# Nanobody variants against deoxynogalonate monooxygenase

The target, deoxynogalonate monooxygenase from Actinomycetes: MPTRVNDGVDADEVTFVNRFTVHGGPAEFESVFARTAAFFARQPGFVRHTLLRERDKDNSYVNIAVWTDHDAFRRALAQPGFLPHATALRALSTSEHGLFTARQTLPEGGDTTGSGHR

The starting nanobody (VHH): QLQLVETGGGLVKPGGSLRLSCVVSGFTVYPHFMAWVRQAPGKELEWVSDIFELVGITYYADSVKGRFTISTDNAKNTLYLQMSSLKPEDTAVYYCARGSADKSPSYDYWGQGTQVTVSS

Predicted complex (target, then binder):
């Protein structure tokens, strides 16, 4: 049974959602993205990510990445080692993004009611 | 060498607007995490807004959301803060700063600041 904390629902956690429109080759994009994700996975405060591709469009992707808090996310982006990854992604795609906090999650993390657990 | 110079501060009535500018030399704004931070009289430094132009990410403190807009002009190597619906609580010295990749210090280069005073 996953706990509520381990499901990524936390008052301090932030979720970065990034939608990519790929203009280069999708296989190359996924390769560059995997290296980028590996870089972020080593950074303090990284929780998890998922890269999704739209079922009926081979050039449309969404990344959903969870960080322990906004400062951890900010520091990861500020790492000099991120620059080559960002540059490579920009060469292959354009993107739109947002930074979110979780409001509702199902199944509920480890407790009976959503409003009754913290 | 490395310089951040803020301008655009001044005295403005509540409800008014100002645009702050930060001209950067010695490094380029584009690949770096840049921020506005303010200090009200007798108060601690308060983070206001971040921009990471490389990926187009912006974020704002709750106290300024919907009223302030951070932006850059890479051709002029300049960071901006457009402030609107100003309140007396926004009275502070506003600093332009570059984000550090280290947990401490949070910012590795600072400007000298520009005074914003919101008063009747």

The site is mostly helical, running from target H70 to R90, with F16, H97 and L99 on neighbouring strands. The binder's CDR2 covers a hydrophobic patch around target F73, L77 and F82. CDR1 reaches target R74, L83 and R90, while CDR3 meets R75, A78 and Q79. Numbering is sequential along each chain and follows no antibody scheme.

All structures and outcomes here are computed predictions, not laboratory measurements. Each round mutates the baseline, the best design up to that point.

## Round 1: K103D

Binder K103, in CDR3, rests against target R75. After K103D, the predicted interface is plausibly less stable, so the starting design remains the baseline. The variant has no reliable pose. Aspartate might seem a natural partner for arginine, but in this loop it may be too short to replace the lysine's contact.

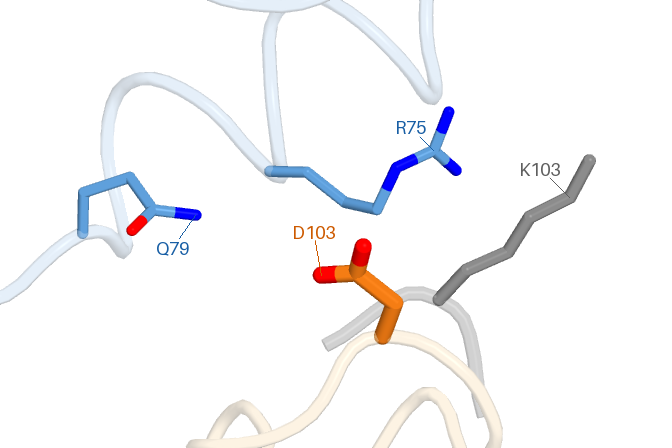
K103D laid onto the earlier pose near target R75 and Q79, with the old side chain gray, the new one orange and target residues blue. Each close-up shows one of several predicted models, with close polar atoms joined by dashes; a bond that most other predictions lack is treated as absent in the text.

## Round 2: V55L/P105H

In CDR2, V55 touches target F82 and hydrogen-bonds through its backbone to H97; CDR3's P105 has no lasting contact. Swapping in V55L/P105H is predicted to give a stronger binder, and both mutations are carried forward.

L55 keeps the valine's contacts and adds target L77. H105 pairs backbone to backbone with target V5 and lies against D7 and R74. Elsewhere, binder F33 gains target L77, Y59 bonds to target H70 and S104 meets target D71, while K103 leaves target R75. Fuller hydrophobic packing and a hold on the target's N-terminal segment may both contribute.

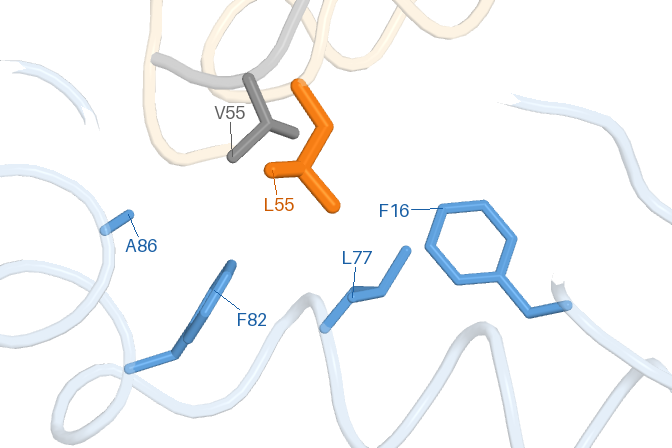
V55L beside target F16, L77, F82 and A86.

## Round 3: I57V

CDR2's I57 nestles among target F16, F73 and H97. Under I57V, interaction with the target is expected to be strongly disfavoured, and I57 stays. No dependable pose emerges. Valine is only one carbon smaller, which suggests that this hydrophobic recess needs to be filled closely.

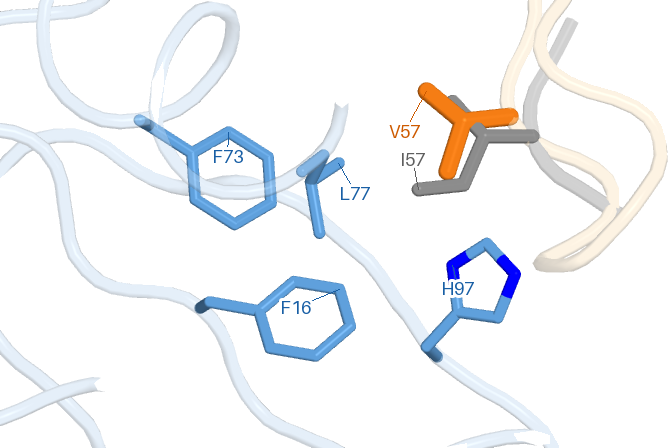
I57V among target F16, F73, L77 and H97.

## Round 4: S104Y

S104, in CDR3, sits against target D71 and hydrogen-bonds to it. The S104Y variant is predicted to associate far less readily than the baseline and is dropped. It cannot be placed with confidence; the likeliest explanation is that a rigid aromatic ring does not fit so close to the helix.

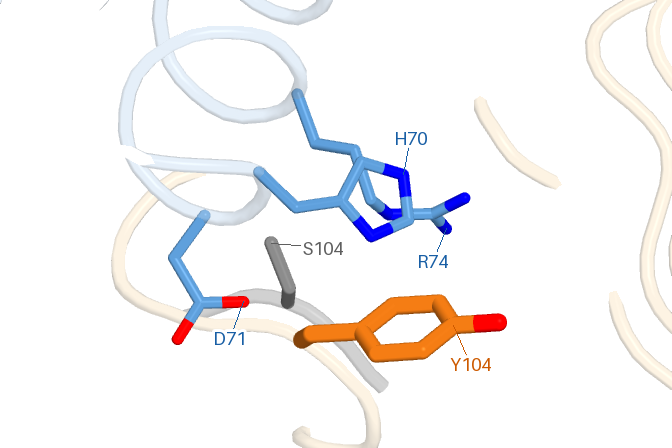
S104Y near target H70, D71 and R74.

## Round 5: S104P/S106G

Binder S104 bonds to target D71, while S106 only grazes target T3 and R4. Taken as a pair, S104P/S106G appears to disfavour binding in the prediction, and the baseline holds.

The pose shifts, leaving P104 without a steady partner and G106 brushing target R75. Binder L54 loses target F82 and L83, F33 trades target R74 for A78, and framework W47 meets target H70 and R74. Proline and glycine both alter backbone preferences, so a reshaped CDR3 may be pulling CDR2 out of place.

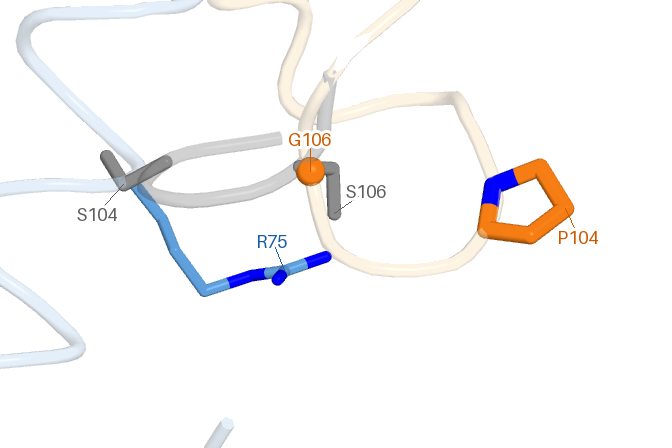
S104P/S106G near target R75, with the old binder laid onto the new pose.

## Round 6: F52Y/Y107F

CDR2's F52 lies on target L77 and F82. CDR3's Y107 touches target V5 and pairs with the backbone of T3. After F52Y/Y107F, the modelled interface is plausibly as stable as before, and neither mutation is kept. Y52 retains the packing and adds a hydrogen bond to the backbone of target L77, while F107 loses steady contact. Gain and loss may cancel.

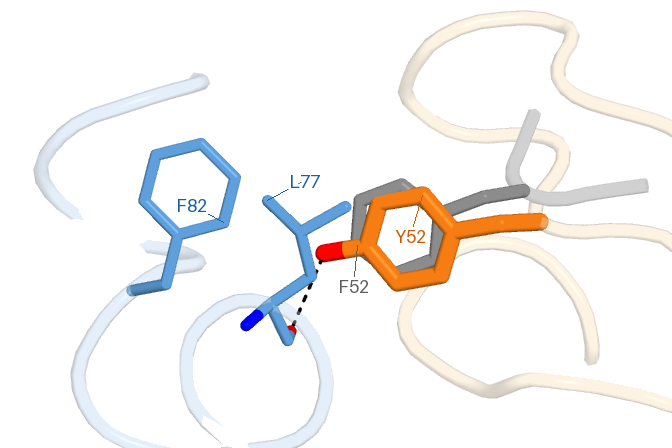
F52Y beside target L77 and F82.

## Round 7: L54I/L55F

Binder L54 covers target F82, L83 and A86, and L55 covers target L77 and F82; their backbones bond to R90 and H97 respectively. Swapping in L54I/L55F is predicted to leave a much weaker binder, so both leucines stay. No reliable pose is found. Branching near the backbone at 54 or a bulky ring at 55 could each spoil the fit.

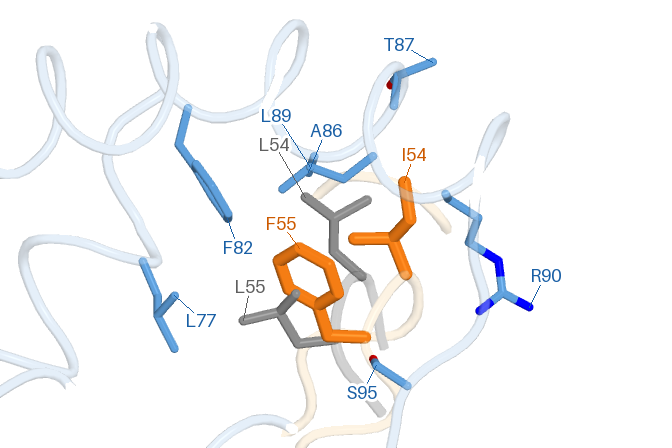
L54I/L55F among target L77, F82, A86 and R90.

## Round 8: L54H/L55V

The same CDR2 leucines, which share target F82, now become histidine and valine. Under L54H/L55V, the computed interaction is heavily disfavoured, and the pair is discarded. The pose is again uncertain. Since the starting design docks with V55, suspicion falls more on a polar histidine in the hydrophobic patch, although this round does not separate the two.

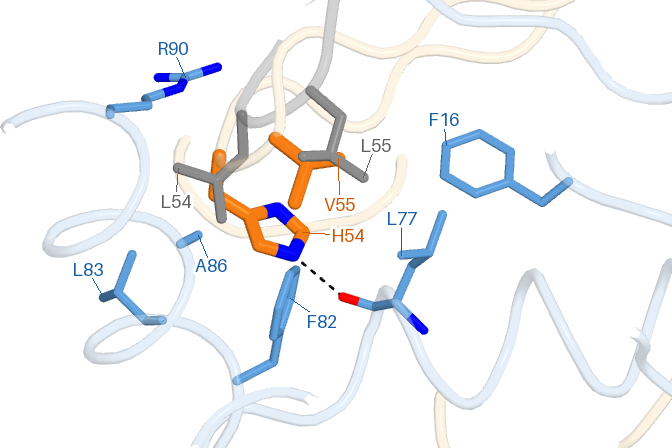
L54H/L55V among target L77, F82, L83, A86 and R90.

## Round 9: G99T

G99, at the base of CDR3, makes no consistent contact with the target. The G99T variant is predicted to associate about as readily as the baseline and is not adopted. T99 skims target R74, and binder Y30 gains packing against target R90, apparently too little to matter in this design.

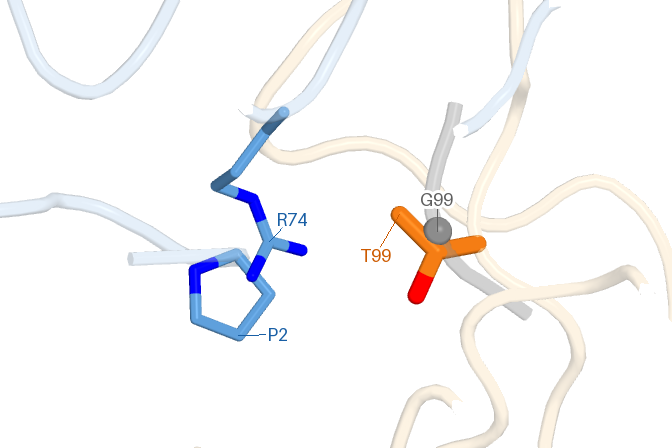
G99T with target P2 and R74.

## Round 10: G56V/Y59V

In CDR2, the G56 backbone bonds to target H97, and Y59 both rests on and hydrogen-bonds to target H70. Taken together, G56V/Y59V appears to disfavour modelled binding and is set aside. V56 scarcely reaches H97, and V59 has no stable contact. New hydrogen bonds from CDR3 to target H70, D71 and R75 seem not to repay what CDR2 loses.

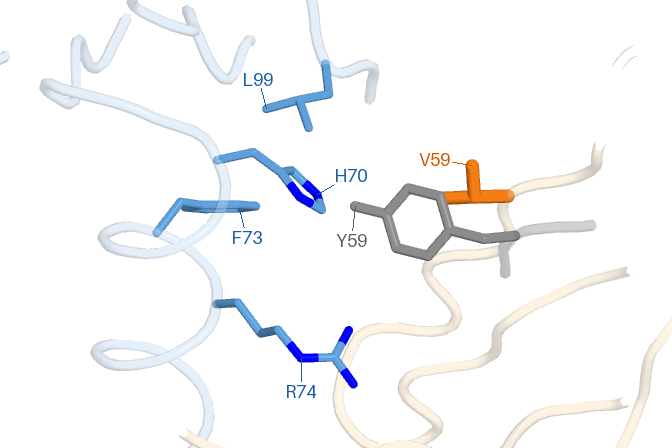
Y59V near target H70, F73, R74 and L99.

## Round 11: F33M/S106R

CDR1's F33 presses on target R74 and L77, while CDR3's S106 lightly touches target T3 and R4. After F33M/S106R, the predicted interface is plausibly far less stable, and the baseline is unchanged. Without a trustworthy pose, the cause stays open: methionine gives up a flat packing surface, and arginine may be repelled by target R4.

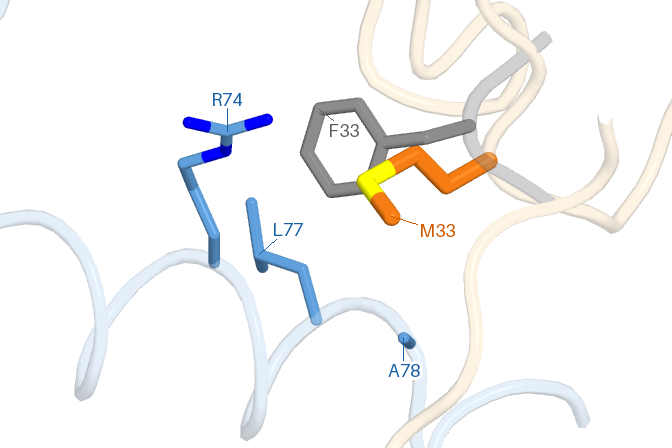
F33M beside target R74, L77 and A78.

## Round 12: D102Q/S106H

Both CDR3 residues are peripheral, D102 just reaching target R75 and S106 just reaching target T3 and R4. Swapping in D102Q/S106H is expected to leave an equally good binder, so neither is retained. Q102 remains marginal and H106 settles against T3 and R4. Binder F33 and L54 add contacts with target A78 and R90 respectively. The contacts do not explain the lack of benefit.

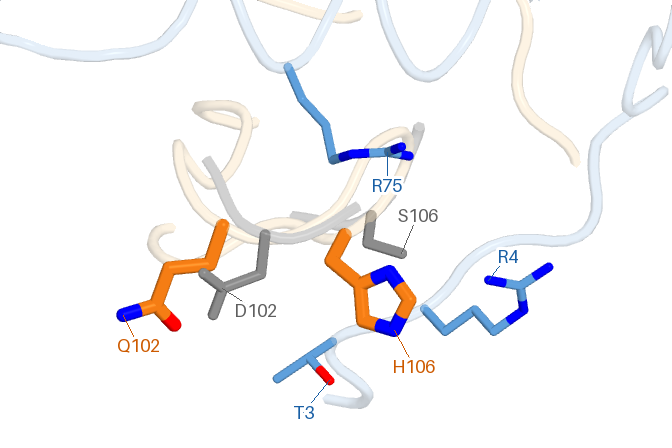
D102Q/S106H with target T3, R4 and R75.

## Round 13: D50F

CDR2's D50 forms a salt bridge with target R74. Under D50F, the predicted interaction is essentially unaffected, and D50 stays. F50 lies against the same arginine, and binder S100 adds a backbone hydrogen bond to it. Binder F33 and W47 also gain contacts, while S104 loses its packing against target D71. The new interactions may roughly replace the charge pair.

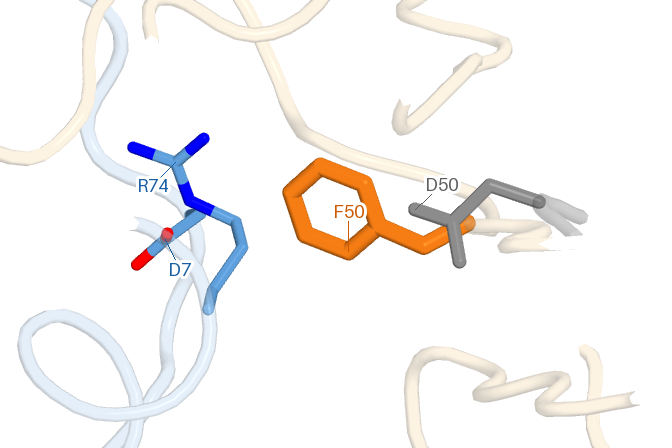
D50F near target D7 and R74.

## Round 14: K103D/S104P

In this baseline, binder K103 sits near the like charge of target R4, and S104 bonds to target D71. The K103D/S104P variant is predicted to associate more readily and becomes the baseline.

D103 has no steady contact, P104 fits against target D71, R74 and R75, and binder F33 gains target A78. Both mutations appeared in losing variants earlier, so context seems decisive. Unlike in round 1, replacing the lysine removes a likely repulsion and costs no R75 contact. Unlike in round 5, the proline has D103 and S106 around it, which may let the loop seat differently.

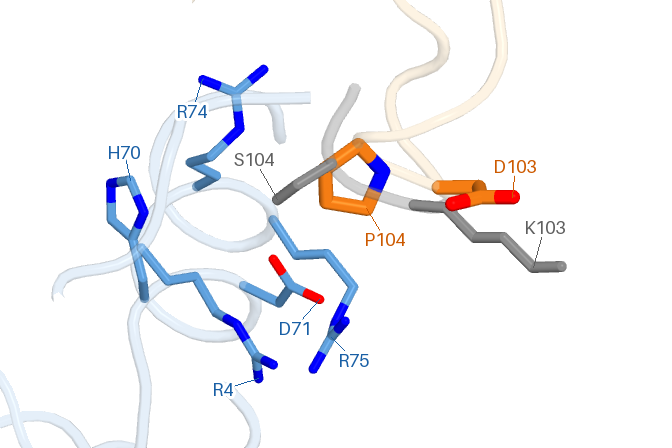
K103D/S104P with target R4, H70, D71, R74 and R75.

## Round 15: L54Y/Y59W

In CDR2, L54 contacts target F82, L83 and A86, while Y59 contacts target H70 and R74. As a pair, L54Y/Y59W appears to disfavour predicted binding sharply and is rejected.

Y54 hydrogen-bonds to target T87 but leaves F82. W59 keeps the H70 bond and reaches target F73 and L99. Meanwhile, binder P31 loses target L83, and A101 loses target A78 and Q79. The larger rings may gain local contacts by propping the other loops away.

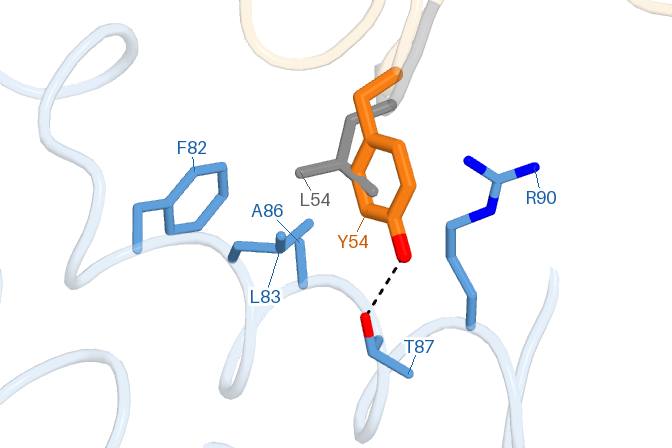
L54Y among target F82, L83, A86, T87 and R90.

## Round 16: F33I

CDR1's F33 now spans target R74, L77 and A78. After F33I, the computed interface is plausibly much less stable, so F33 stays. The variant has no convincing pose. This single mutation suggests that hydrophobicity is not enough here and that the ring's reach and flat face matter, which also fits round 11.

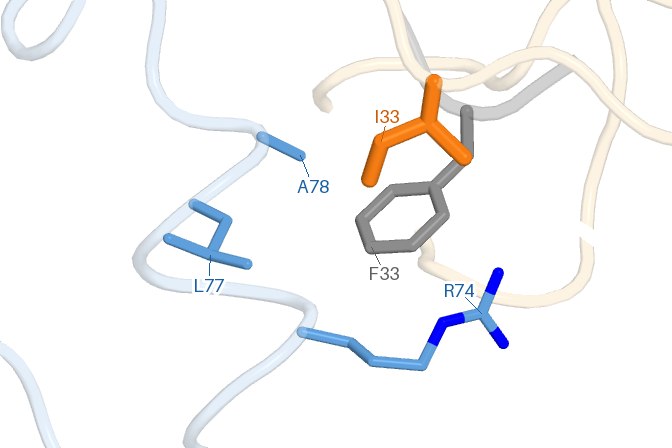
F33I beside target R74, L77 and A78.

## Round 17: F52L/P104R

Binder F52 covers target L77 and F82, and P104 sits against target D71, R74 and R75. Swapping in F52L/P104R is predicted to give a far weaker binder, and the baseline stands. Its placement is unresolved. Leucine may underfill the ring's space, or arginine may crowd the helix and repel R74 and R75.

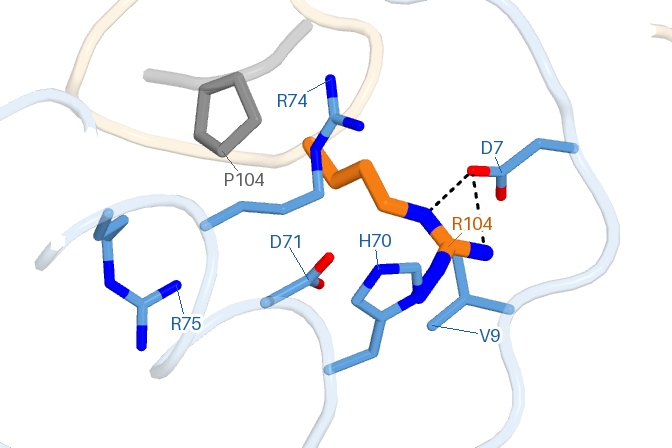
P104R near target D7, H70, D71, R74 and R75.

## Round 18: G99T

Binder G99 still has no regular target contact, but its loop now carries D103 and P104. Under G99T, interaction with the target is predicted to be favoured, and the mutation is kept. T99 only skims target R74, as in round 9, so its contacts do not explain the difference. Replacing a flexible glycine may steady this version of CDR3.

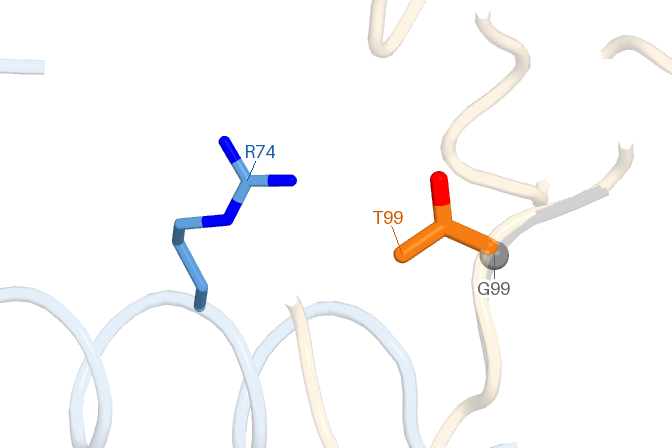
G99T near target R74, with the old binder laid onto the new pose.

## The combined design: V55L/G99T/K103D/S104P/P105H

The best design overall: QLQLVETGGGLVKPGGSLRLSCVVSGFTVYPHFMAWVRQAPGKELEWVSDIFELLGITYYADSVKGRFTISTDNAKNTLYLQMSSLKPEDTAVYYCARTSADDPHSYDYWGQGTQVTVSS

It ranks far above the start, and its interface is predicted with confidence. Binder D103 now forms a salt bridge with target R4, and H105 hydrogen-bonds to target D7 and D71. Framework L45, W47 and W110 lie against target V5, D7 and T3 respectively.

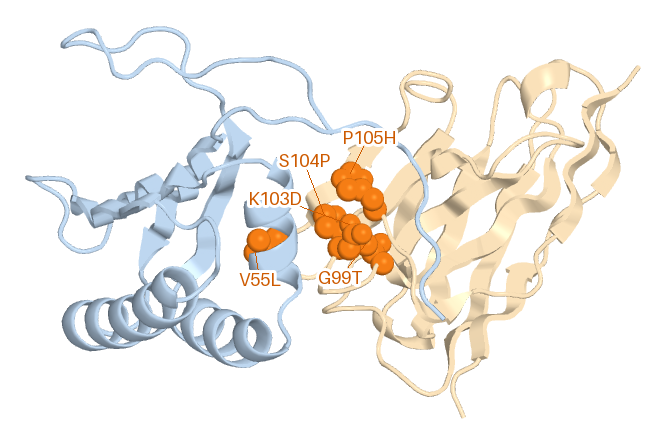
The whole final complex, target pale blue and binder pale orange, with side chains that differ from the start as orange spheres.

## What this target wants from a binder

The predictions favour a closely fitted hydrophobic core over target F73, L77, F82 and L83. On the binder, that means aromatic rings at 33 and 52, leucines at 54 and 55, and isoleucine at 57, with G56 and Y59 holding target H97 and H70. The evidence is cleanest for F33 and I57, each mutated alone. Position 50 can meet target R74 with either aspartate or phenylalanine.

In CDR3, they favour a loop that bridges the helix and the target's N-terminal segment. T99, acidic D103 and compact P104 are best treated as a set, alongside H105 and Y107, whose backbones pair with target V5 and T3.

They argue against trimming the core, enlarging 54 and 59 together, or placing a large side chain at 104. Extra contacts alone do not reliably improve predicted binding, and a CDR3 mutation is worth retesting once its neighbours change.